The target is a DsrE family protein.

Target sequence: MPGKFVVSISCAKDDTDKATVGFVIANAAVASDKDTVVFLSTEGVRLSQAGYADDIHEEGFAPLKELMSNFAAAGGVIYVCSPCFKKRSLDEDNLVAGAKIVGGAKLVEFMGEGAPSISY

Starting minibinder sequence: SNGVRRLARELEAAGGSSERIADAVTRFLRRLGFDVLADGMRLLITRIESGADLEEFRQAMLDMLRDMPPDASRDEIIERHRRVYRRFRLRFLQ

Predicted starting complex, target first:
């Protein structure tokens, strides 16, 4: 069974540097054959919206939209915090590839199987 | 299936052409509805700059197609392509 890994991202355009590095690490995890979840919470849930990340390009890194699409191509999964999403009145019909709106119990279930994590 | 054999023949004919390899792989994957992986594969293949690395990738694809069960499900086909993608992406993508 592949090992599990979680990258928690709580930033979006309020800190594009952290949002970008979070997905760089998430891509390294899937490339290392980890069963990998990115958990988006607070402002980070805005990254779940198709088109939102299109203009995010940190110097020295690939564009965030490219990092996110590479993560999905590799089979990575994005968990989106449901109350954070609803609070911001986001569009559940406009999710990026690999994104699912979940409650906290789903994240806890995944991590409870022994998933190391890192937060941005 | 006929699609898998066709892709193998196209990869054999493509030789060292990055464009022909990417076109063959992405056309196959898009026909099966795997657009996200197809886009990922095109990006990966275009980032491989060395002829030796590109030949390694082409051969890995051919080996995967040769080993494909004749009645492989759609899910098995995508997962086998994803394994090749994951093997190479850390070397060439962020």
């Amino acid at each position: 069974m592949p090992g599990k890994f979680v990258v928690s991202i709580s930033c979006a355009k309020d800190d594009t540097d952290k949002a970008t590095v979070g997905f760089v690490i998430a891509n390294a995890a899937v490339a290392s054959d980890k069963d990998t979840v990115v958990f988006l919470s607070t402002e980070g849930v805005r990254l779940s919206q198709a088109g939102y990340a299109d203009d995010i390009h940190e110097e020295g890194f690939a564009p965030l939209k490219e990092l996110m699409s590479n993560f999905a191509a590799a089979g990575g999964v994005i968990y989106v915090c449901s109350p954070c999403f609803k609070k911001r009145s986001l569009d559940e019909d406009n999710l990026v590839a690999g994104a699912k709106i979940v409650g906290g119990a789903k994240l806890v279930e995944f991590m409870g199987e022994g998933a190391p994590s890192i937060s941005y | 299936s006929n699609g898998v054999r066709r892709l193998a023949r196209e990869l054999e004919a493509a030789g060292g052409s990055s464009e022909r390899i990417a076109d063959a792989v992405t056309r196959f994957l898009r026909r099966l509805g795997f657009d996200v992986l197809a886009d990922g594969m095109r990006l990966l293949i275009t980032r491989i700059e060395s002829g030796a690395d590109l030949e390694e990738f082409r051969q890995a694809m051919l080996d995967m197609l040769r080993d494909m069960p004749p009645d492989a499900s759609r899910d098995e086909i995508i997962e086998r392509h994803r394994r090749v993608y994951r093997r190479f992406r850390l070397r060439f993508l962020q």

All structures and binding outcomes described here are computational predictions, and none has been measured.

The first round tests V36N in the binder's third helix, where valine rests against target A72, A73 and A97. The variant comes out behind the starting design in the prediction. It cannot be placed reliably on the target, possibly because a polar amide is a poor partner for three alanines.

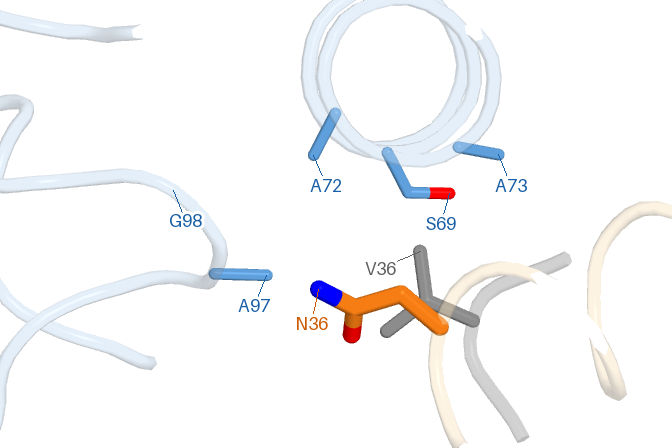
V36N near target A72, A73 and A97, with the old side chain in gray, the new one in orange and target residues in blue. Only one of the repeated predictions is pictured each time, with dashes for its possible hydrogen bonds; a bond that most other predictions lack is treated as absent in the text.

Round 2 makes L43Y in the same helix, replacing a leucine that lies against target E66. The predicted effect is negative, and the starting design is retained. No dependable binding arrangement emerges, though a bulky, rigid ring may be hard to fit here.

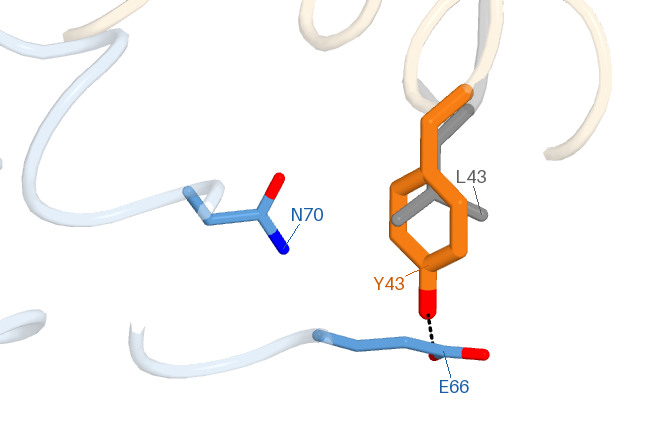
L43Y beside target E66 and N70.

Round 3 introduces R89Y in the fifth helix, where arginine contacts target N27 and hydrogen-bonds to its side chain and backbone. The mutation is predicted to be strongly advantageous and is carried forward. Tyrosine still touches and hydrogen-bonds to target N27, and it also meets A31 and N70. Covering more of this uncharged surface with an uncharged side chain probably accounts for the gain.

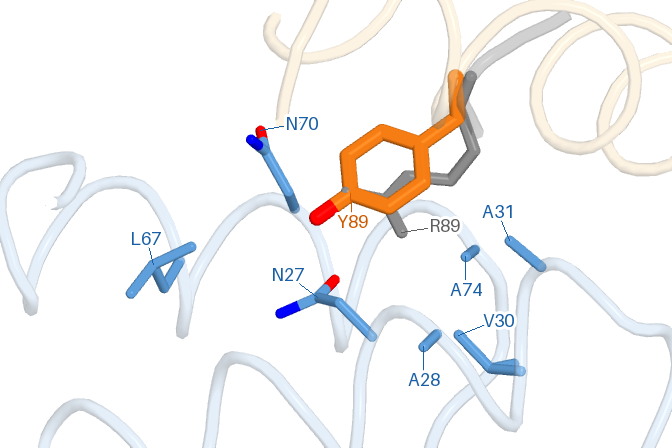
R89Y among target N27, A31, N70 and A74.

In round 4, R82Q replaces a fifth-helix arginine that hydrogen-bonds to the backbone of target A73 and leans on A74 and G75. The variant comes out far ahead in the prediction and becomes the best design so far. Glutamine keeps only the backbone bond, while binder Y89 gains a bond to the backbone of target N27 and a contact with A74. The smaller, neutral residue may let the helix settle more favorably.

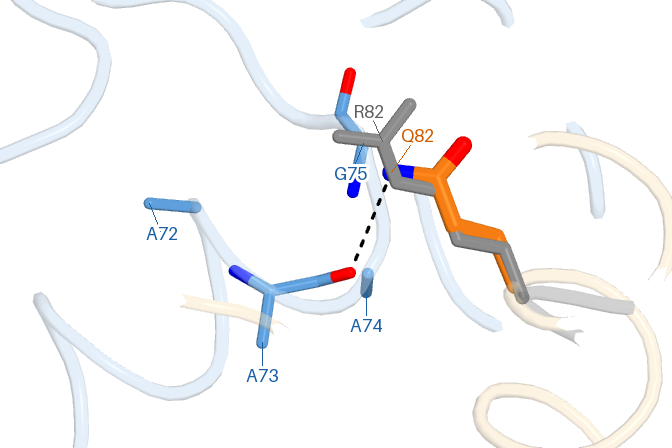
R82Q next to target A73, A74 and G75.

Round 5 tries V36L at the valine touching target A72, A73 and A97. The change is predicted to be severely damaging. Leucine stays on target A72 and A73 but loses A97, and binder R86 loses its contact with target A31. Hydrophobicity alone seems insufficient: leucine branches farther from the backbone than valine and may shift how the binder sits.

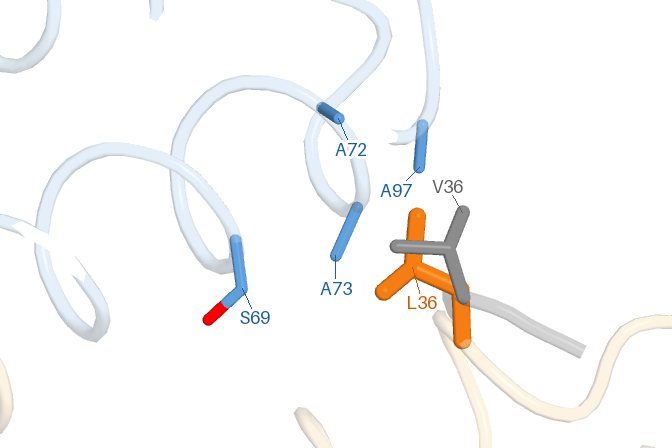
V36L with target A72, A73 and A97.

Round 6 makes R86I in the fifth helix. This arginine forms a salt bridge with target D33, hydrogen-bonds to the A74 backbone and lies against V30, A31 and A74. The predicted effect is strongly negative, and the model finds no reliable complex. Isoleucine can supply neither polar interaction, which is the likely cause.

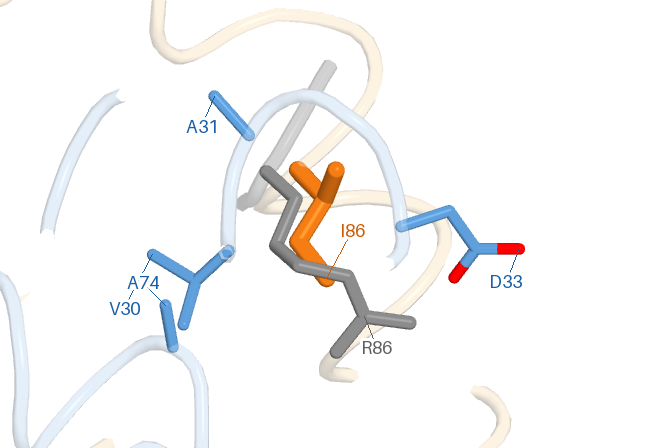
R86I facing target V30, A31, D33 and A74.

Round 7 combines T26S+L93N. Binder T26, in the second helix, has no consistent target contact, while L93, in the fifth, only grazes target A62, E66 and N70. The pair comes out behind in the prediction. S26 likewise has no stable partner, and N93 just brushes target N70. Binder Y89 gains a hydrogen bond to target N70 but loses its N27 backbone bond and A74 contact, and binder V36 picks up target S69. The rearrangement around Y89 may be the cost, although neither mutation can be blamed alone.

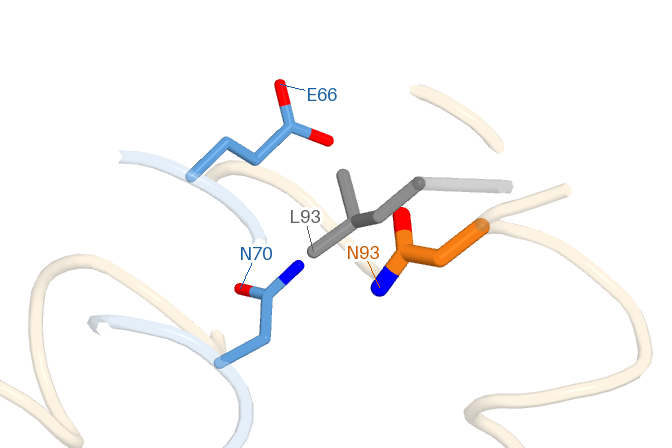
L93N near target E66 and N70.

In round 8, Q82N shortens the glutamine that bonds to the backbone of target A73. In the prediction, this falls far behind the best design so far, with no trustworthy placement on the target. Asparagine carries the same amide on a chain one methylene shorter, so it probably cannot reach that backbone with suitable geometry.

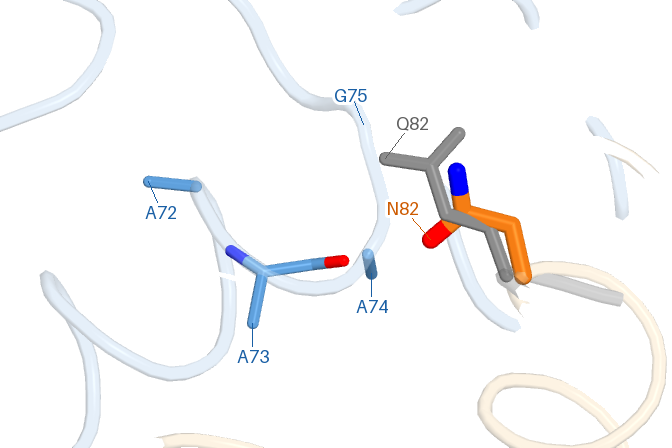
Q82N alongside target A73, A74 and G75.

Round 9 tests L43R+Y89M. The leucine touches target E66, and the tyrosine hydrogen-bonds to target N27 while covering N27, A31, N70 and A74. The predicted effect is positive, and both mutations are carried forward with R82Q. R43 keeps the contact with target E66 and adds hydrogen bonds to S69 and N70. M89 gives up the tyrosine's hydrogen bonds but covers the same residues plus target V30. Binder L90 now meets target A28 and binder L93 settles on target N70, while binder R86 loses target A31. The new bonds and the flexible, nonpolar methionine may both help, but their contributions cannot be separated here.

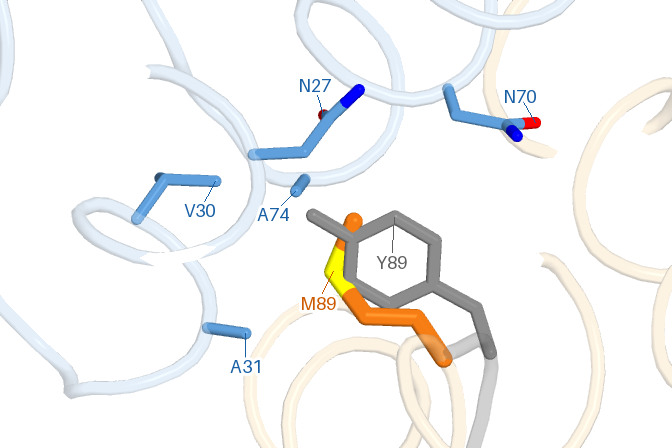
Y89M among target N27, V30, A31, N70 and A74.

Round 10 applies Y85E+Q94L. Binder Y85, in the fifth helix, hydrogen-bonds to target N70 and lies over A73 and A74, while the binder's terminal Q94 touches target L67. Together the mutations are predicted to be highly damaging, and the bound arrangement becomes uncertain. Putting a carboxylate where a ring covered two alanines is a plausible cause, though Q94L may contribute.

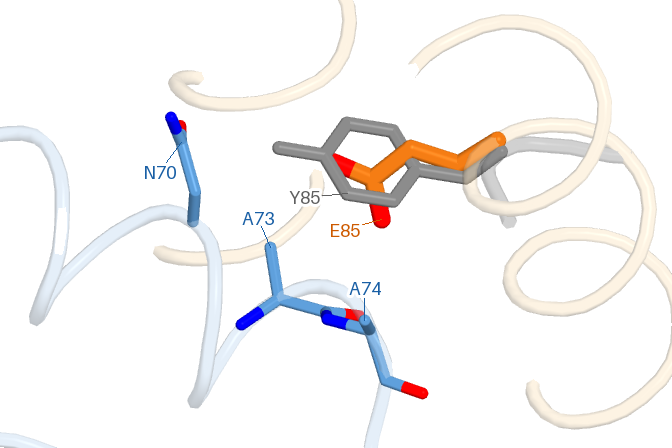
Y85E laid onto the earlier design's pose, with target N70, A73 and A74.

Round 11 makes R43Q+Q82Y. The arginine touches target E66 and bonds to S69 and N70, while the glutamine bonds to the target's A73 backbone and touches A74. The variant comes out behind in the prediction. Q43 only skims the arginine's partners, and Y82 rests on target A73, A74 and G75 without the backbone bond. Binder L37 loses target A73, binder Y85 loses its bond to target N70, and binder R86 trades packing against target A74 for A31. The lost hydrogen bonds probably outweigh the added packing, with either mutation possibly responsible.

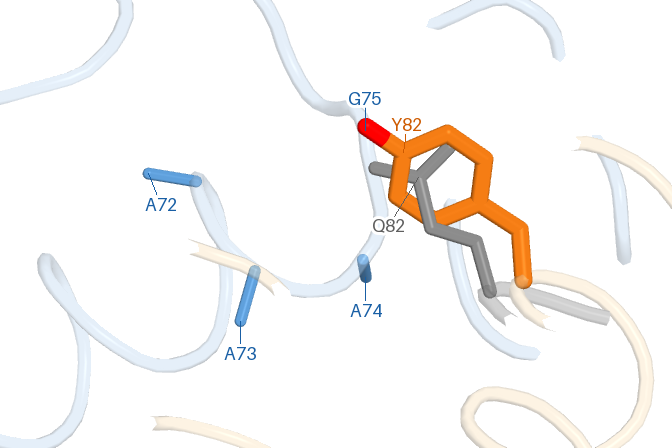
Q82Y beside target A73, A74 and G75.

In round 12, R43N alone replaces the arginine that spans target E66, S69 and N70. The predicted effect is negative. Asparagine makes no lasting contact with the target, which suggests that a polar group here needs a long side chain to reach its partners.

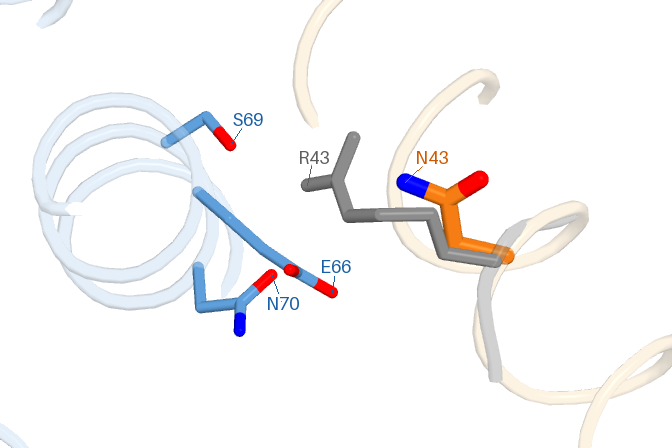
R43N with target E66, S69 and N70.

Round 13 tests L37M at a third-helix leucine that sits against target A73. The mutation is predicted to be damaging. Methionine makes only glancing contact with that alanine, and binder L93 loses its packing against target N70. Leucine's compact, branched end may fill this spot better than a flexible, linear chain.

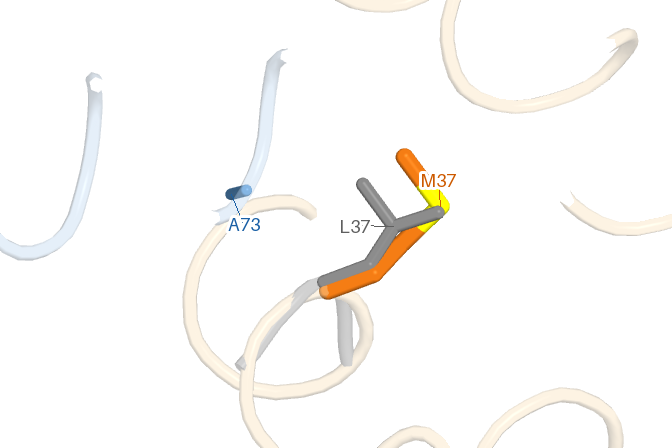
L37M next to target A73.

Round 14 introduces Y85T, replacing the ring that covers target A73 and A74 and bonds to N70. The variant comes out far behind in the prediction and has no well-defined position on the target. Threonine also has a hydroxyl, but it is probably too short to make the bond or cover both alanines.

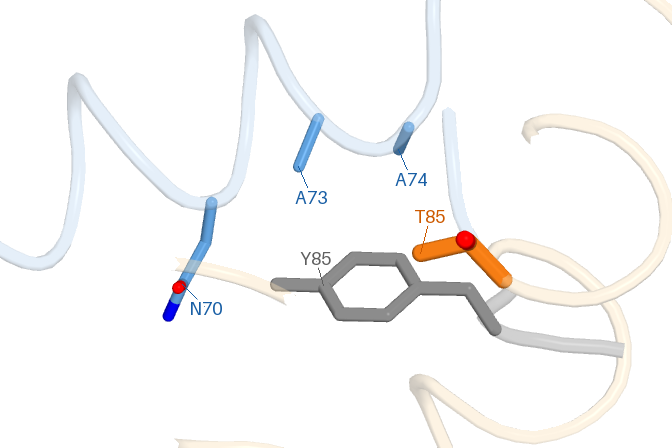
Y85T near target N70, A73 and A74.

Round 15 makes V36I, at the valine against target A72, A73 and A97. The change is predicted to be tolerated, with about the same result as the best design so far, and valine stays. Isoleucine preserves these contacts and adds target S69, while binder R86 regains target A31, without evident benefit. Set beside the asparagine and leucine variants, this suggests that the site prefers a nonpolar side chain branched at the beta carbon.

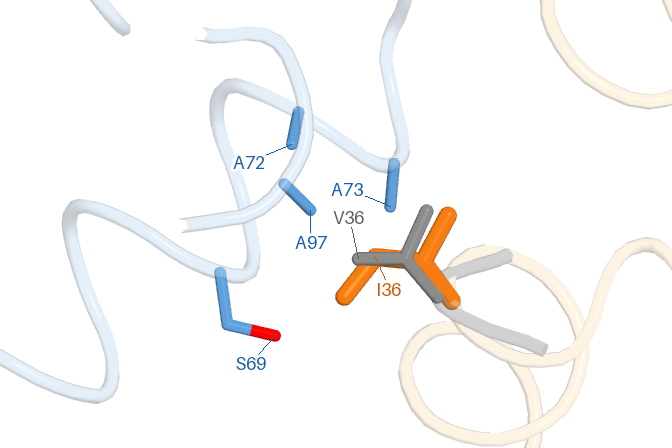
V36I among target S69, A72, A73 and A97.

In round 16, E49R reverses the charge of a binder loop residue with no persistent target contact. The predicted effect is essentially neutral, and the mutation is not kept. Arginine finds no stable partner either, so the position probably lies outside the interface.

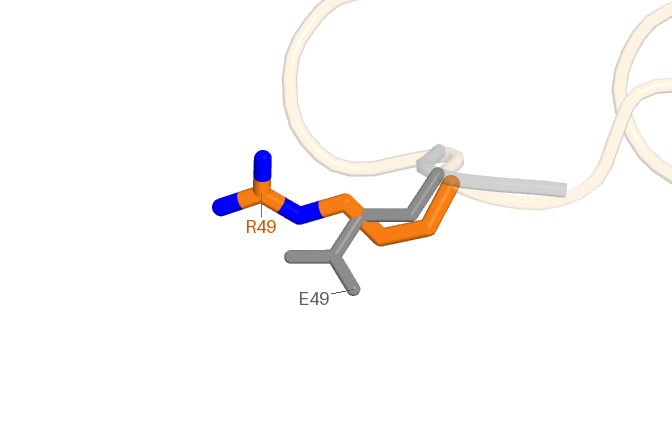
E49R, with no target residue close enough to be drawn.

Round 17 tries Y85R at the tyrosine bonded to target N70 and lying across A73 and A74. The predicted effect is strongly negative, with no credible docking arrangement. Arginine has length and hydrogen-bond donors but lacks an aromatic ring. Along with the glutamate and threonine variants, it points to a need for a broad, uncharged surface here.

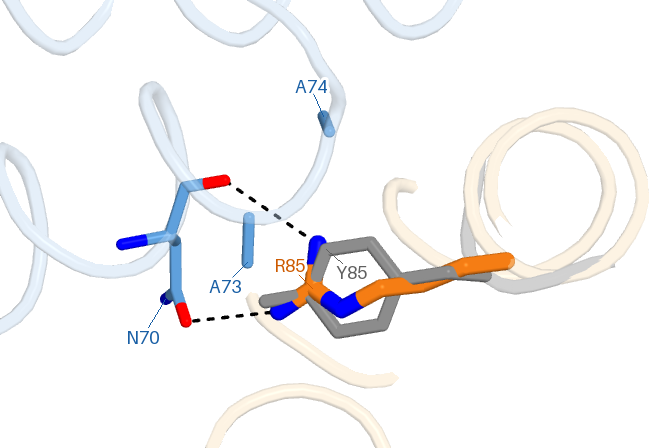
Y85R facing target N70, A73 and A74.

Round 18 tests R86L, where arginine pairs with target D33, bonds to the A74 backbone and contacts V30 and A74. The variant trails far behind in the prediction, and its placement is unresolved. Leucine fares like isoleucine, supporting the inference that nonpolar packing cannot replace this arginine's charge, reach and hydrogen bonding.

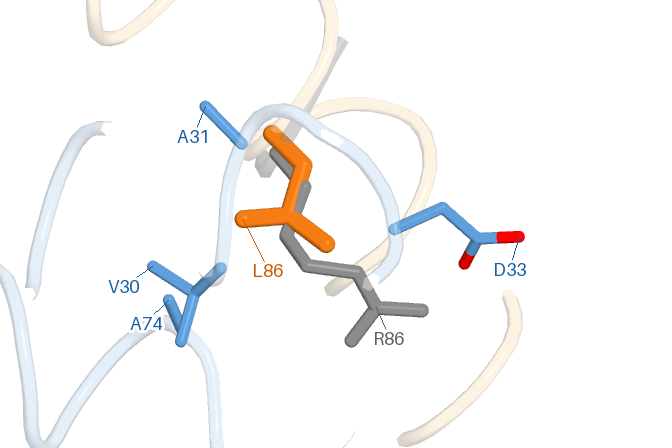
R86L beside target V30, A31, D33 and A74.

The best design overall is the one from round 9, which carries L43R+R82Q+R89M relative to the start and comes out far ahead of it in the prediction, with a confidently modelled interface.

Final sequence: SNGVRRLARELEAAGGSSERIADAVTRFLRRLGFDVLADGMRRLITRIESGADLEEFRQAMLDMLRDMPPDASRDEIIERHQRVYRRFMLRFLQ

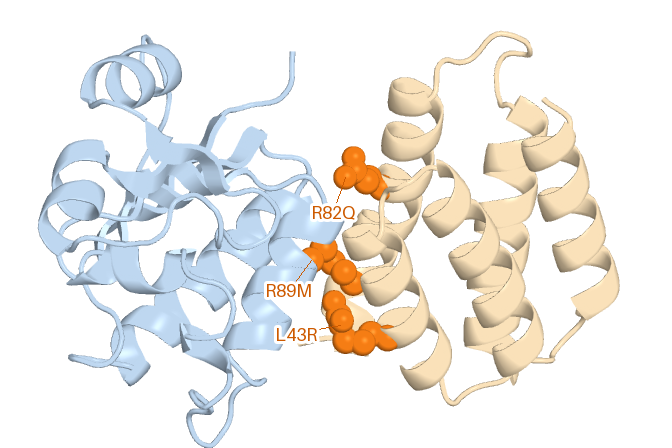
The final complex, with the target in pale blue, the binder in pale orange and the side chains changed by L43R+R82Q+R89M as orange spheres.

The predictions favor a binder that covers this target's alanine-rich surface with well-fitting, uncharged side chains and reaches the surrounding polar groups with long ones. On the binder's fifth helix, they favor Q82 for a bond to the target's A73 backbone, Y85 to cover target A73 and A74 and bond to N70, and R86 to engage target D33 and the A74 backbone. At binder position 89, they prefer a large, uncharged residue over target N27, A31 and N70: tyrosine is a large gain over arginine, while methionine is supported only together with L43R.

On the third helix, the predictions favor valine or isoleucine at 36 against target A72, A73 and A97, leucine at 37 against target A73, and arginine at 43 reaching target S69 and N70. Binder R47 forms a salt bridge with target E66, and binder L90 covers target A28 and A31, though neither is tested by mutation. The predictions argue against shortening the side chains at binder positions 43 and 82, removing the ring at 85, replacing R86 with an aliphatic residue, or placing asparagine or leucine at 36, methionine at 37 or tyrosine at 43.